Target: the antitoxin VbhA domain-containing protein of Rhizobium sp. NFR07, whose residues carry no prefix below: MTQERRRAVFETILKKTEERGDKFEDDPGFRASVEEWITGTIEISDLWERYRALCRMRQSAKAVIRSKLK

Starting antibody Fv, with heavy (H:) and light (L:) chains each numbered sequentially: VH: EVQLVESGGGVVQPGGSLRLSCAASGFTISESTMHWVRQAPGKGLEWVSVIFSLVEVPYYADSVKGRFSISRDDSKNSLYLQMNSLRTEDTALYYCAKDSDEYSTPIFLFNYLMDVWGQGTTVTVSS VL: QSVLTQPPSASGTPGQRVTISCSGSSSNDGDFDINWYQQLPGTAPKLLIYSNNKRLSGVPDRFSGSKSGTSASLAISGLQSEDEADYYCAAQLAITRLVFGGGTKLTVL

Predicted complex (target, then binder):
């Protein structure tokens, strides 16, 4: 898949997300990972793993905050 | 109304081939991530394959990789599963399922949440 | 060995609360969301709960999900005869690996 096609796919995802009334992920590190996928530096499975890692980090941070508020 | 209707099941001998079809209505199949899931008689659910809405890259469970091929025809709004080198353990009711666009993460490619299913088509592999 | 372990059966009487467990192995702890599907006899599965505890639109609020560590639960309060079904938990372990638990047959006595 070419860079042009990958960018068109991403723009379509952004459009669909907005049409649902949602916000696309705005983490700068993840946005940089999307650009790496578009340029062909990583594949879609790598992008999936990076998003899962972001989610795990957020979950861990929430747990730490809750324990400190006790 | 969103609907999925599977067809093409039947009885085949081990080593044989079948092609399953799934006709979609009420949505555009090229805009949704689509799955095949199977259920052997009296057994649980087993995920088989996915084709992503936008990249058309297929992925397969290890149990079927190299023997099964998922594809779609956007002009017919249909999903297909080509099954080759069939084995007795492939005997199952095969479901076509649509991934959720609404209940997944904002990047619906990253969570498999099958919110619309067809009725299934039966594949029996026996001598 | 199943990656997601469910009891093979559960039972209750109308009006009671029943809990169905779903336990993961230590190798896939905690970083996977659990989804729950209901399969009524002779029908296709139906998604009930996603992201551990979120109900799909149209699912009664007597169905609830929870997760703590490697253990997840589906609870059904105010049990009704139409809740008699098979229940499956599911987790996505990788882009190529969605796993279902072995299923729990719920009988309403």
């Amino acid at each position: 898949m070419t860079q042009e096609r990958r960018r068109a796919v991403f723009e379509t995802i952004l459009k669909k997300t907005e049409e649902r009334g949602d916000k696309f992920e705005d983490d700068p590190g993840f946005r940089a990972s999307v650009e790496e996928w578009i340029t062909g530096t990583i594949e879609i499975s790598d992008l999936w793993e990076r998003y899962r890692a972001l989610c795990r980090m957020r979950q861990s941070a929430k747990a730490v905050i809750r324990s400190k508020l006790k | 109304e969103v609907q999925l209707v599977e067809s093409g099941g039947g009885v085949v001998q081990p080593g044989g081939s079948l092609r399953l079809s799934c006709a979609a209505s009420g949505f555009t199949i090229s805009e949704s991530t689509m799955h095949w899931v199977r259920q052997a008689p009296g057994k649980g659910l087993e995920w088989v394959s996915v084709i992503f809405s936008l990249v058309e890259v297929p992925y397969y469970a290890d149990s079927v990789k190299g023997r099964f091929s998922i594809s779609r025809d956007d002009s017919k709004n249909s999903l297909y599963l080509q099954m080759n080198s069939l084995r007795t353990e492939d005997t199952a009711l095969y479901y076509c399922a649509k991934d959720s666009d609404e209940y997944s993460t904002p990047i619906f490619l990253f969570n498999y949440l099958m919110d619309v299913w067809g009725q299934g088509t039966t594949v029996t592999v026996s001598s | 060995q199943s990656v997601l372990t469910q009891p093979p059966s559960a039972s209750g009487t109308p009006g009671q609360r029943v809990t169905i467990s779903c336990s993961g192995s230590s190798s896939n702890d905690g970083d996977f969301d659990i989804n729950w599907y209901q399969q009524l006899p002779g029908t296709a599965p139906k998604l009930l709960i996603y992201s551990n505890n979120k109900r799909l639109s149209g699912v009664p609020d007597r169905f609830s999900g929870s997760k703590s560590g490697t253990s997840a639960s589906l609870a059904i309060s105010g049990l009704q005869s139409e809740d008699e079904a098979d229940y499956y938990c599911a987790a996505q372990l990788a882009i190529t690996r969605l796993v279902f638990g072995g299923g729990t047959k719920l009988t309403v006595l």

All structures and binding outcomes here are computed predictions, and none comes from an assay.

## Mutant 1

Q: What does L:A94V in CDR-L3 do to the starting design, our first reference?

A: It is predicted to be damaging. L:Ala94 only grazes Trp48, and the valine mutant cannot be placed reliably on the target, so its contacts offer no explanation.

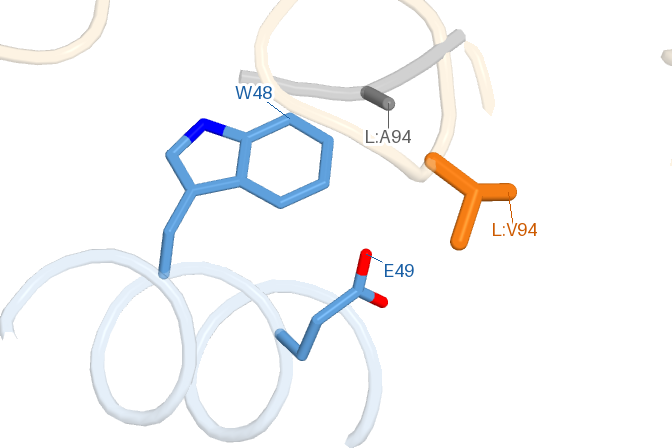
L:A94V overlaid on the reference pose near Trp48 and Glu49, with the old side chain gray, the new one orange and target residues blue. These views use one predicted model apiece and draw its polar contacts as dashes; the description keeps to bonds found in a majority of the models.

## Mutant 2

Q: How do H:T33I in CDR-H1 and L:I95M in CDR-L3 fare together?

A: The pair is predicted to be tolerated. H:33 makes no lasting target contact either way. L:Ile95 rests against Ser45, while the longer, flexible methionine also reaches Ile44 and Trp48. The wider contact brings no net gain here, and the reference stands.

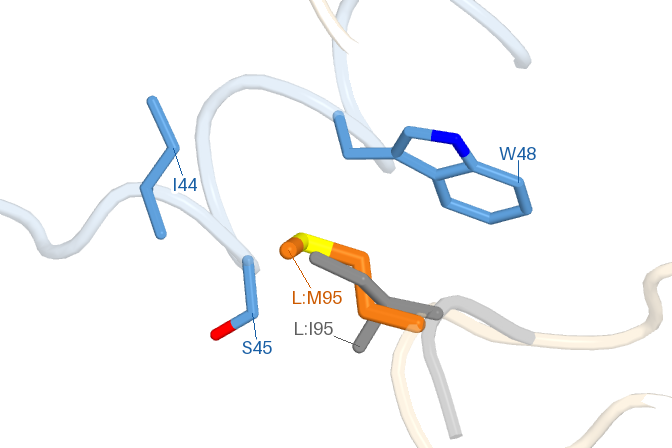
L:I95M beside Ile44, Ser45 and Trp48.

## Mutant 3

Q: What about H:E102Y in CDR-H3 with L:F32W in CDR-L1?

A: These swaps are expected to reduce affinity. In the reference, H:Glu102 brushes Arg20 and L:Phe32 brushes Arg52. The mutant has no dependable pose. Losing a negative charge near arginine could matter, as could the added bulk, but neither swap can be singled out.

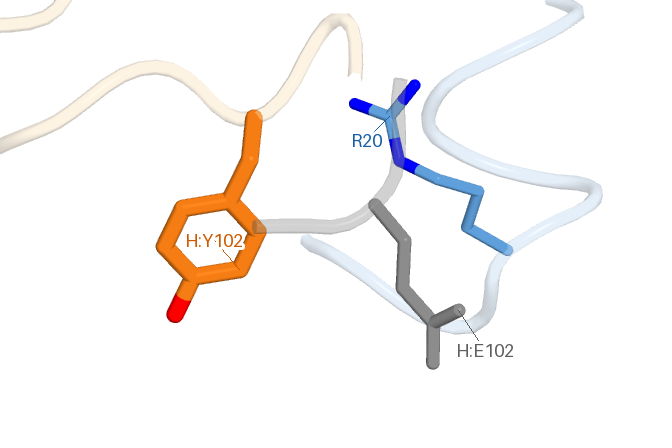
H:E102Y near Arg20, overlaid on the reference pose.

## Mutant 4

Q: What happens with the CDR-L3 neighbours L:L93V and L:A94I?

A: Together they are predicted to be tolerated, and the reference is unchanged. Both positions lose their faint touch on Trp48, and the pose shifts. H:Phe52, H:Val55 and H:Phe108 now meet Trp48, perhaps offsetting the loss of the H:Tyr59 contact with Ile44 and the backbone hydrogen bonds from H:Phe110 to Trp48 and L:Asp31 to Arg52. Since isoleucine is accepted here, size alone seems not to explain mutant 1.

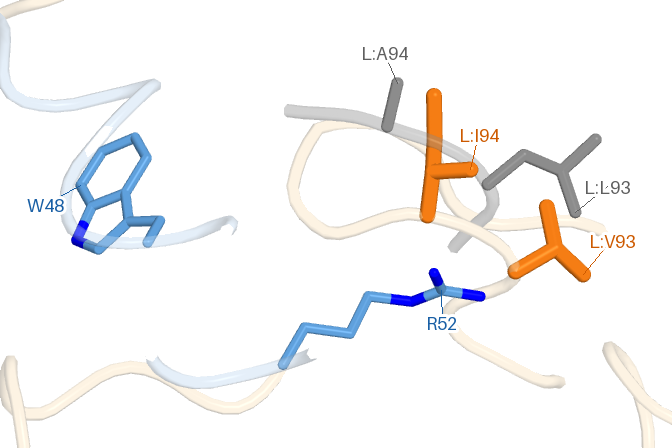
L:A94I and L:L93V with Trp48 and Arg52.

## Mutant 5

Q: How does H:I107M in CDR-H3 compare?

A: Little change in affinity is expected. H:Ile107 lies against the aromatic rings of Phe24, Phe30 and Tyr51. Methionine keeps Phe24 and Tyr51 and trades Phe30 for Glu25, apparently an even exchange. It is not carried forward.

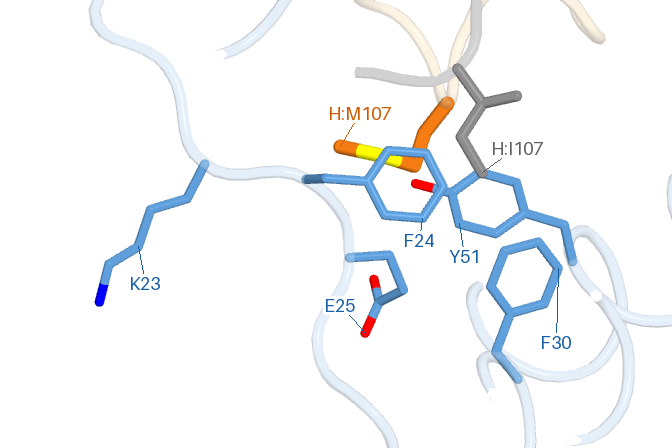
H:I107M among Phe24, Glu25, Phe30 and Tyr51.

## Mutant 6

Q: What follows from H:V55K in CDR-H2 plus H:T105L in CDR-H3?

A: The combination is predicted to be damaging. H:Val55 originally contacts Met1 and Trp37, and H:Thr105 contacts Tyr51, but the mutant's placement is too uncertain to read. A charged lysine may suit those nonpolar neighbours poorly, though the leucine could also be responsible.

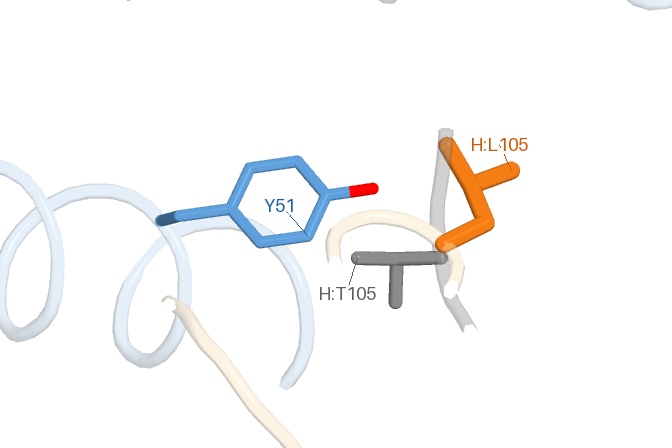
H:T105L near Tyr51, overlaid on the reference pose.

## Mutant 7

Q: How do H:P106V and H:F110Y in CDR-H3 fare with L:A94D?

A: This mutant is expected to reduce affinity. In the reference, H:Pro106 forms a backbone hydrogen bond to Thr17. H:Phe110 sits against Leu47 and Trp48, with a backbone hydrogen bond to the latter, and L:Ala94 skims Trp48. No trustworthy pose emerges. A looser loop or polar groups beside a hydrophobic surface are plausible causes.

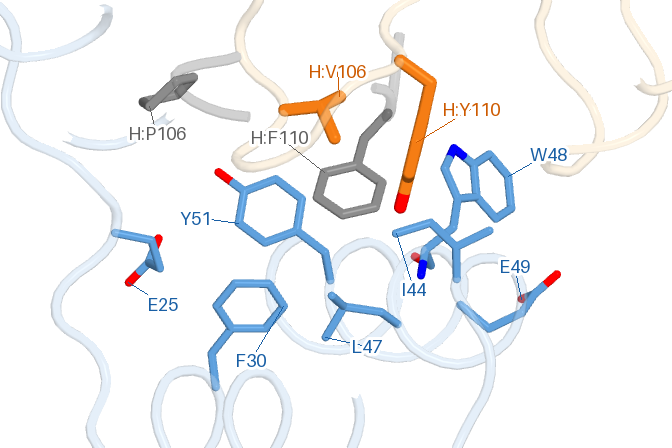
H:F110Y and H:P106V overlaid on the reference pose, with Phe30, Leu47, Trp48 and Tyr51.

## Mutant 8

Q: What is the effect of H:V55L with H:I107P?

A: The pair is predicted to be advantageous and becomes the reference. H:Leu55 holds Met1 and Trp37 more loosely than valine does, and grazes Ile44. H:Pro107 keeps Phe24 and exchanges Phe30 and Tyr51 for Thr17. H:Ser104 gains a backbone hydrogen bond to Arg20, while H:Phe110 loses its bond to Trp48. Consecutive prolines may stiffen CDR-H3 in a useful shape, but neither swap is tested alone.

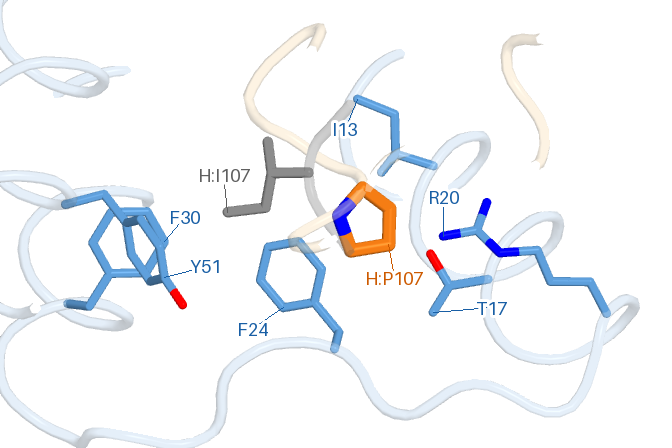
H:I107P with Thr17, Phe24, Phe30 and Tyr51.

## Mutant 9

Q: What comes of L:D31Y in CDR-L1 with L:I95L?

A: Both together are predicted to be tolerated, so the reference stays. L:Tyr31 gives up aspartate's salt bridge to Arg56 but lies along Cys55, Arg56 and Gln59, which may compensate. L:Leu95 touches Ile44, Ser45 and Trp48, as isoleucine now does. Elsewhere, H:Phe108 loses Ile44.

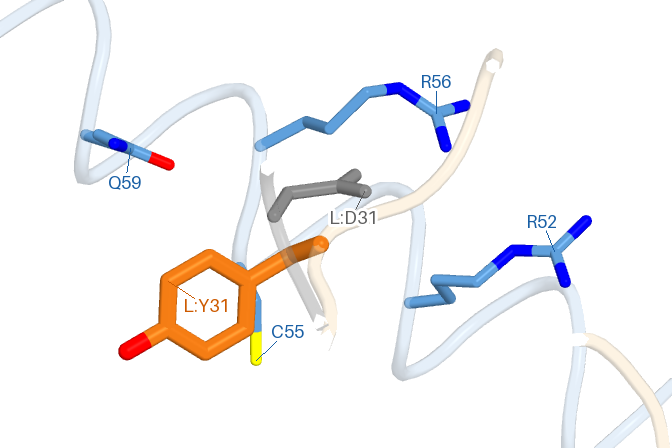
L:D31Y beside Cys55, Arg56 and Gln59.

## Mutant 10

Q: And H:S104L in CDR-H3 with L:D31W?

A: Expect these swaps to reduce affinity. H:Leu104 leans on Arg20 without serine's backbone hydrogen bond. L:Trp31 covers Arg52, Cys55, Arg56 and Gln59, while the salt bridge to Arg56 passes from L:Asp31 to L:Asp29. Because tyrosine at L:31 is accepted in mutant 9, the lost Arg20 bond is a reasonable suspect, although tryptophan's bulk may contribute.

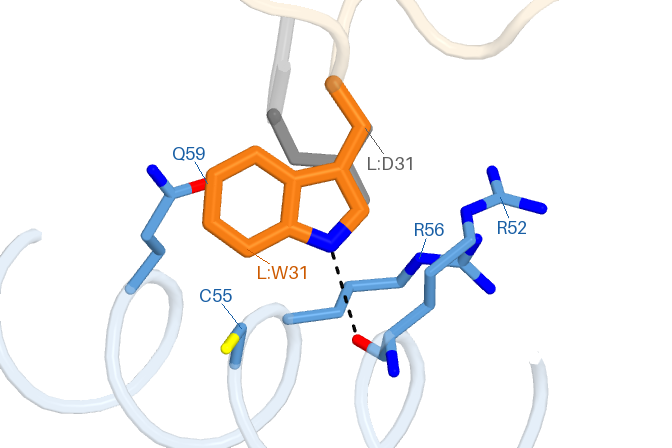
L:D31W with Arg52, Cys55, Arg56 and Gln59.

## Mutant 11

Q: What does L:I95M do on its own?

A: It is expected to enhance affinity and joins the reference. Methionine meets the same Ile44, Ser45 and Trp48 as isoleucine, so the gain is not explained by new partners. Its unbranched chain may fit this helical surface more closely. Mutant 2 has a different background and an accompanying swap, either of which could mask the benefit.

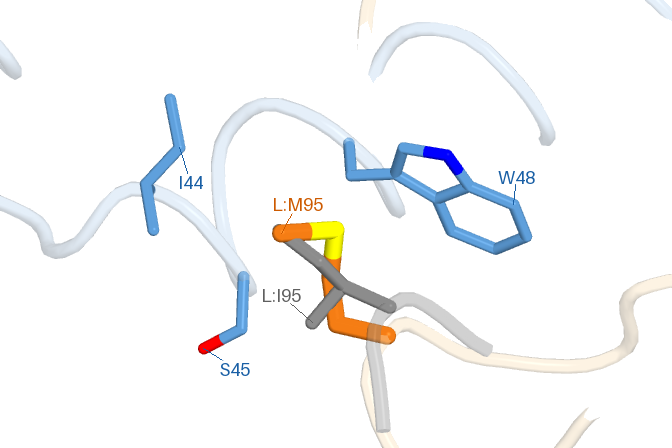
L:I95M against Ile44, Ser45 and Trp48.

## Mutant 12

Q: How do H:F108L in CDR-H3, L:G30S in CDR-L1 and L:L93Q in CDR-L3 fare?

A: The set is predicted to be damaging. H:Phe108 nestles among Ile44, Leu47, Trp48 and Tyr51, whereas leucine only brushes Ile13 and Ile44. L:93 loses light contact with Trp48 and Glu49, and L:30 engages nothing either way. H:Phe110 picks up Trp48, but the missing ring at H:108 is the likeliest, though unisolated, cause.

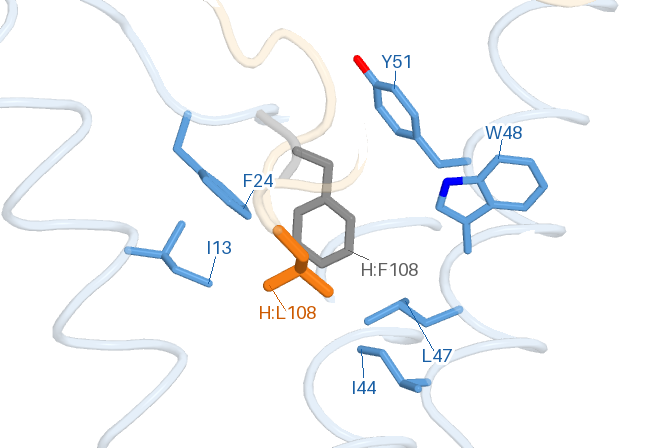
H:F108L among Ile13, Ile44, Leu47, Trp48 and Tyr51.

## Mutant 13

Q: What results from H:E56K in CDR-H2 with H:D101S in CDR-H3?

A: They are predicted to be severely damaging. H:Glu56 rests on Met1, while lysine brings a positive charge close to Arg5. H:Ser101 loses aspartate's backbone hydrogen bond to Arg20. H:Leu55 gains Trp37, and Ile13 passes from H:Leu109 to H:Pro107 and H:Phe108. Both swaps remove negative charge near arginines, which probably outweighs this repacking.

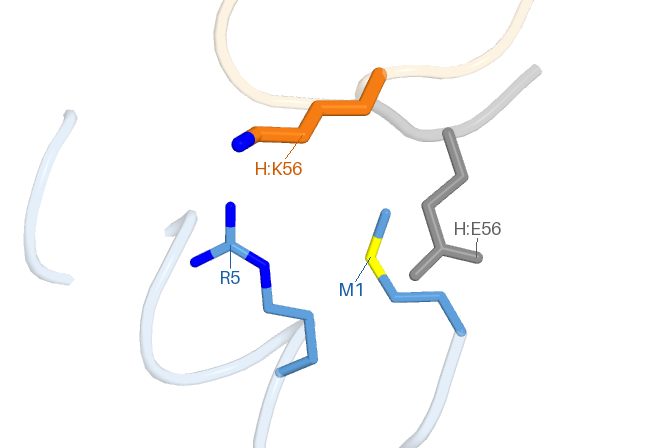
H:E56K near Met1 and Arg5.

## Mutant 14

Q: What about H:I29F and H:T33D in CDR-H1, together with L:F32Y?

A: The trio is predicted to be advantageous and forms the new reference. Neither heavy-chain position contacts the target consistently before or after, and L:Tyr32 grazes Arg52 just as phenylalanine does. The contacts do not account for the gain. Loop shape or added negative charge might, but no single swap earns the credit.

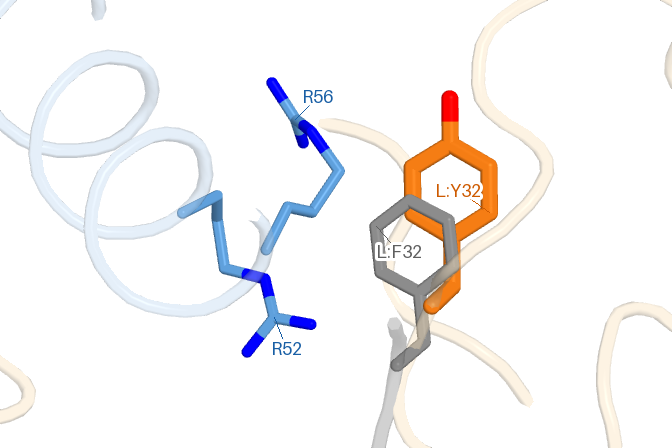
L:F32Y with Arg52 and Arg56.

## Mutant 15

Q: How do H:P58T in CDR-H2 and H:L113I in CDR-H3 compare?

A: The swaps are predicted to be tolerated and are not kept. Neither position has a persistent target contact in either form, which fits the unchanged outcome.

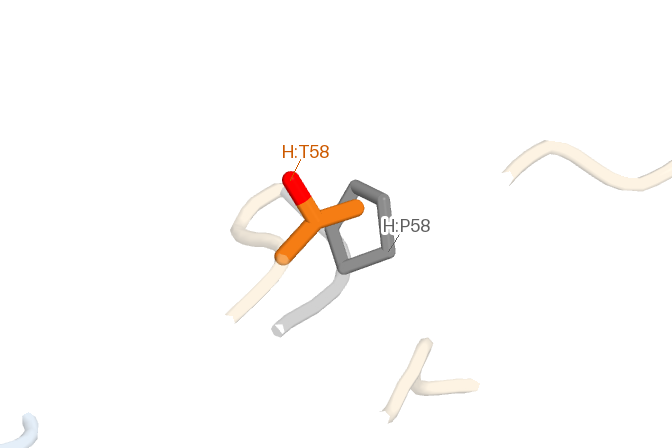
H:P58T, with no target residue near enough to draw.

## The resulting design

Mutant 14 is the best overall, carrying H:I29F, H:T33D, H:V55L, H:I107P, L:F32Y and L:I95M. It is predicted to bind far better than the start, with moderate confidence in the modelled interface.

Final sequence: VH: EVQLVESGGGVVQPGGSLRLSCAASGFTFSESDMHWVRQAPGKGLEWVSVIFSLLEVPYYADSVKGRFSISRDDSKNSLYLQMNSLRTEDTALYYCAKDSDEYSTPPFLFNYLMDVWGQGTTVTVSS VL: QSVLTQPPSASGTPGQRVTISCSGSSSNDGDYDINWYQQLPGTAPKLLIYSNNKRLSGVPDRFSGSKSGTSASLAISGLQSEDEADYYCAAQLAMTRLVFGGGTKLTVL

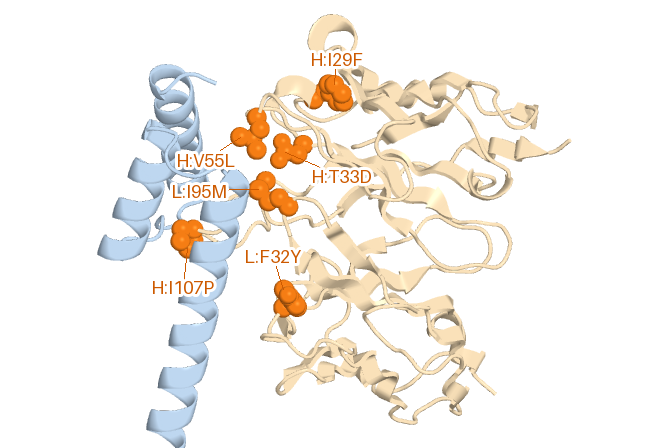
The final complex, with the target pale blue, the binder pale orange and side chains that differ from the start as orange spheres.

## What the target wants

The predictions favor nonpolar side chains across the middle of the site. In CDR-H3, H:Pro107 meets Phe24, Glu25 and Tyr51, H:Phe108 meets Tyr51, H:Leu109 meets Ile13, and H:Phe110 meets Ile13 and Ile44. In CDR-H2, H:Leu54 covers Val9 and Thr12, and H:Leu55 reaches Ile44. From the light chain, L:Gln92 lies against Trp48, and flexible L:Met95 spans Ile44, Ser45 and Trp48. That methionine is the only swap with a predicted benefit shown in isolation.

Around this core, they favor acidic residues facing the target's basic ones. H:Glu56 forms a salt bridge with Arg5, and backbone hydrogen bonds join H:Glu31 to Lys16, H:Asp101 to Arg20 and L:Asp31 to Arg52. L:Asp31 also rests on Arg56, where tyrosine appears acceptable too.

Valine at L:94 is disfavored on its own. Combined swaps also argue against lysine at H:55 or H:56, giving up hydrogen bonds to Arg20, and replacing the phenylalanines at H:108 or H:110.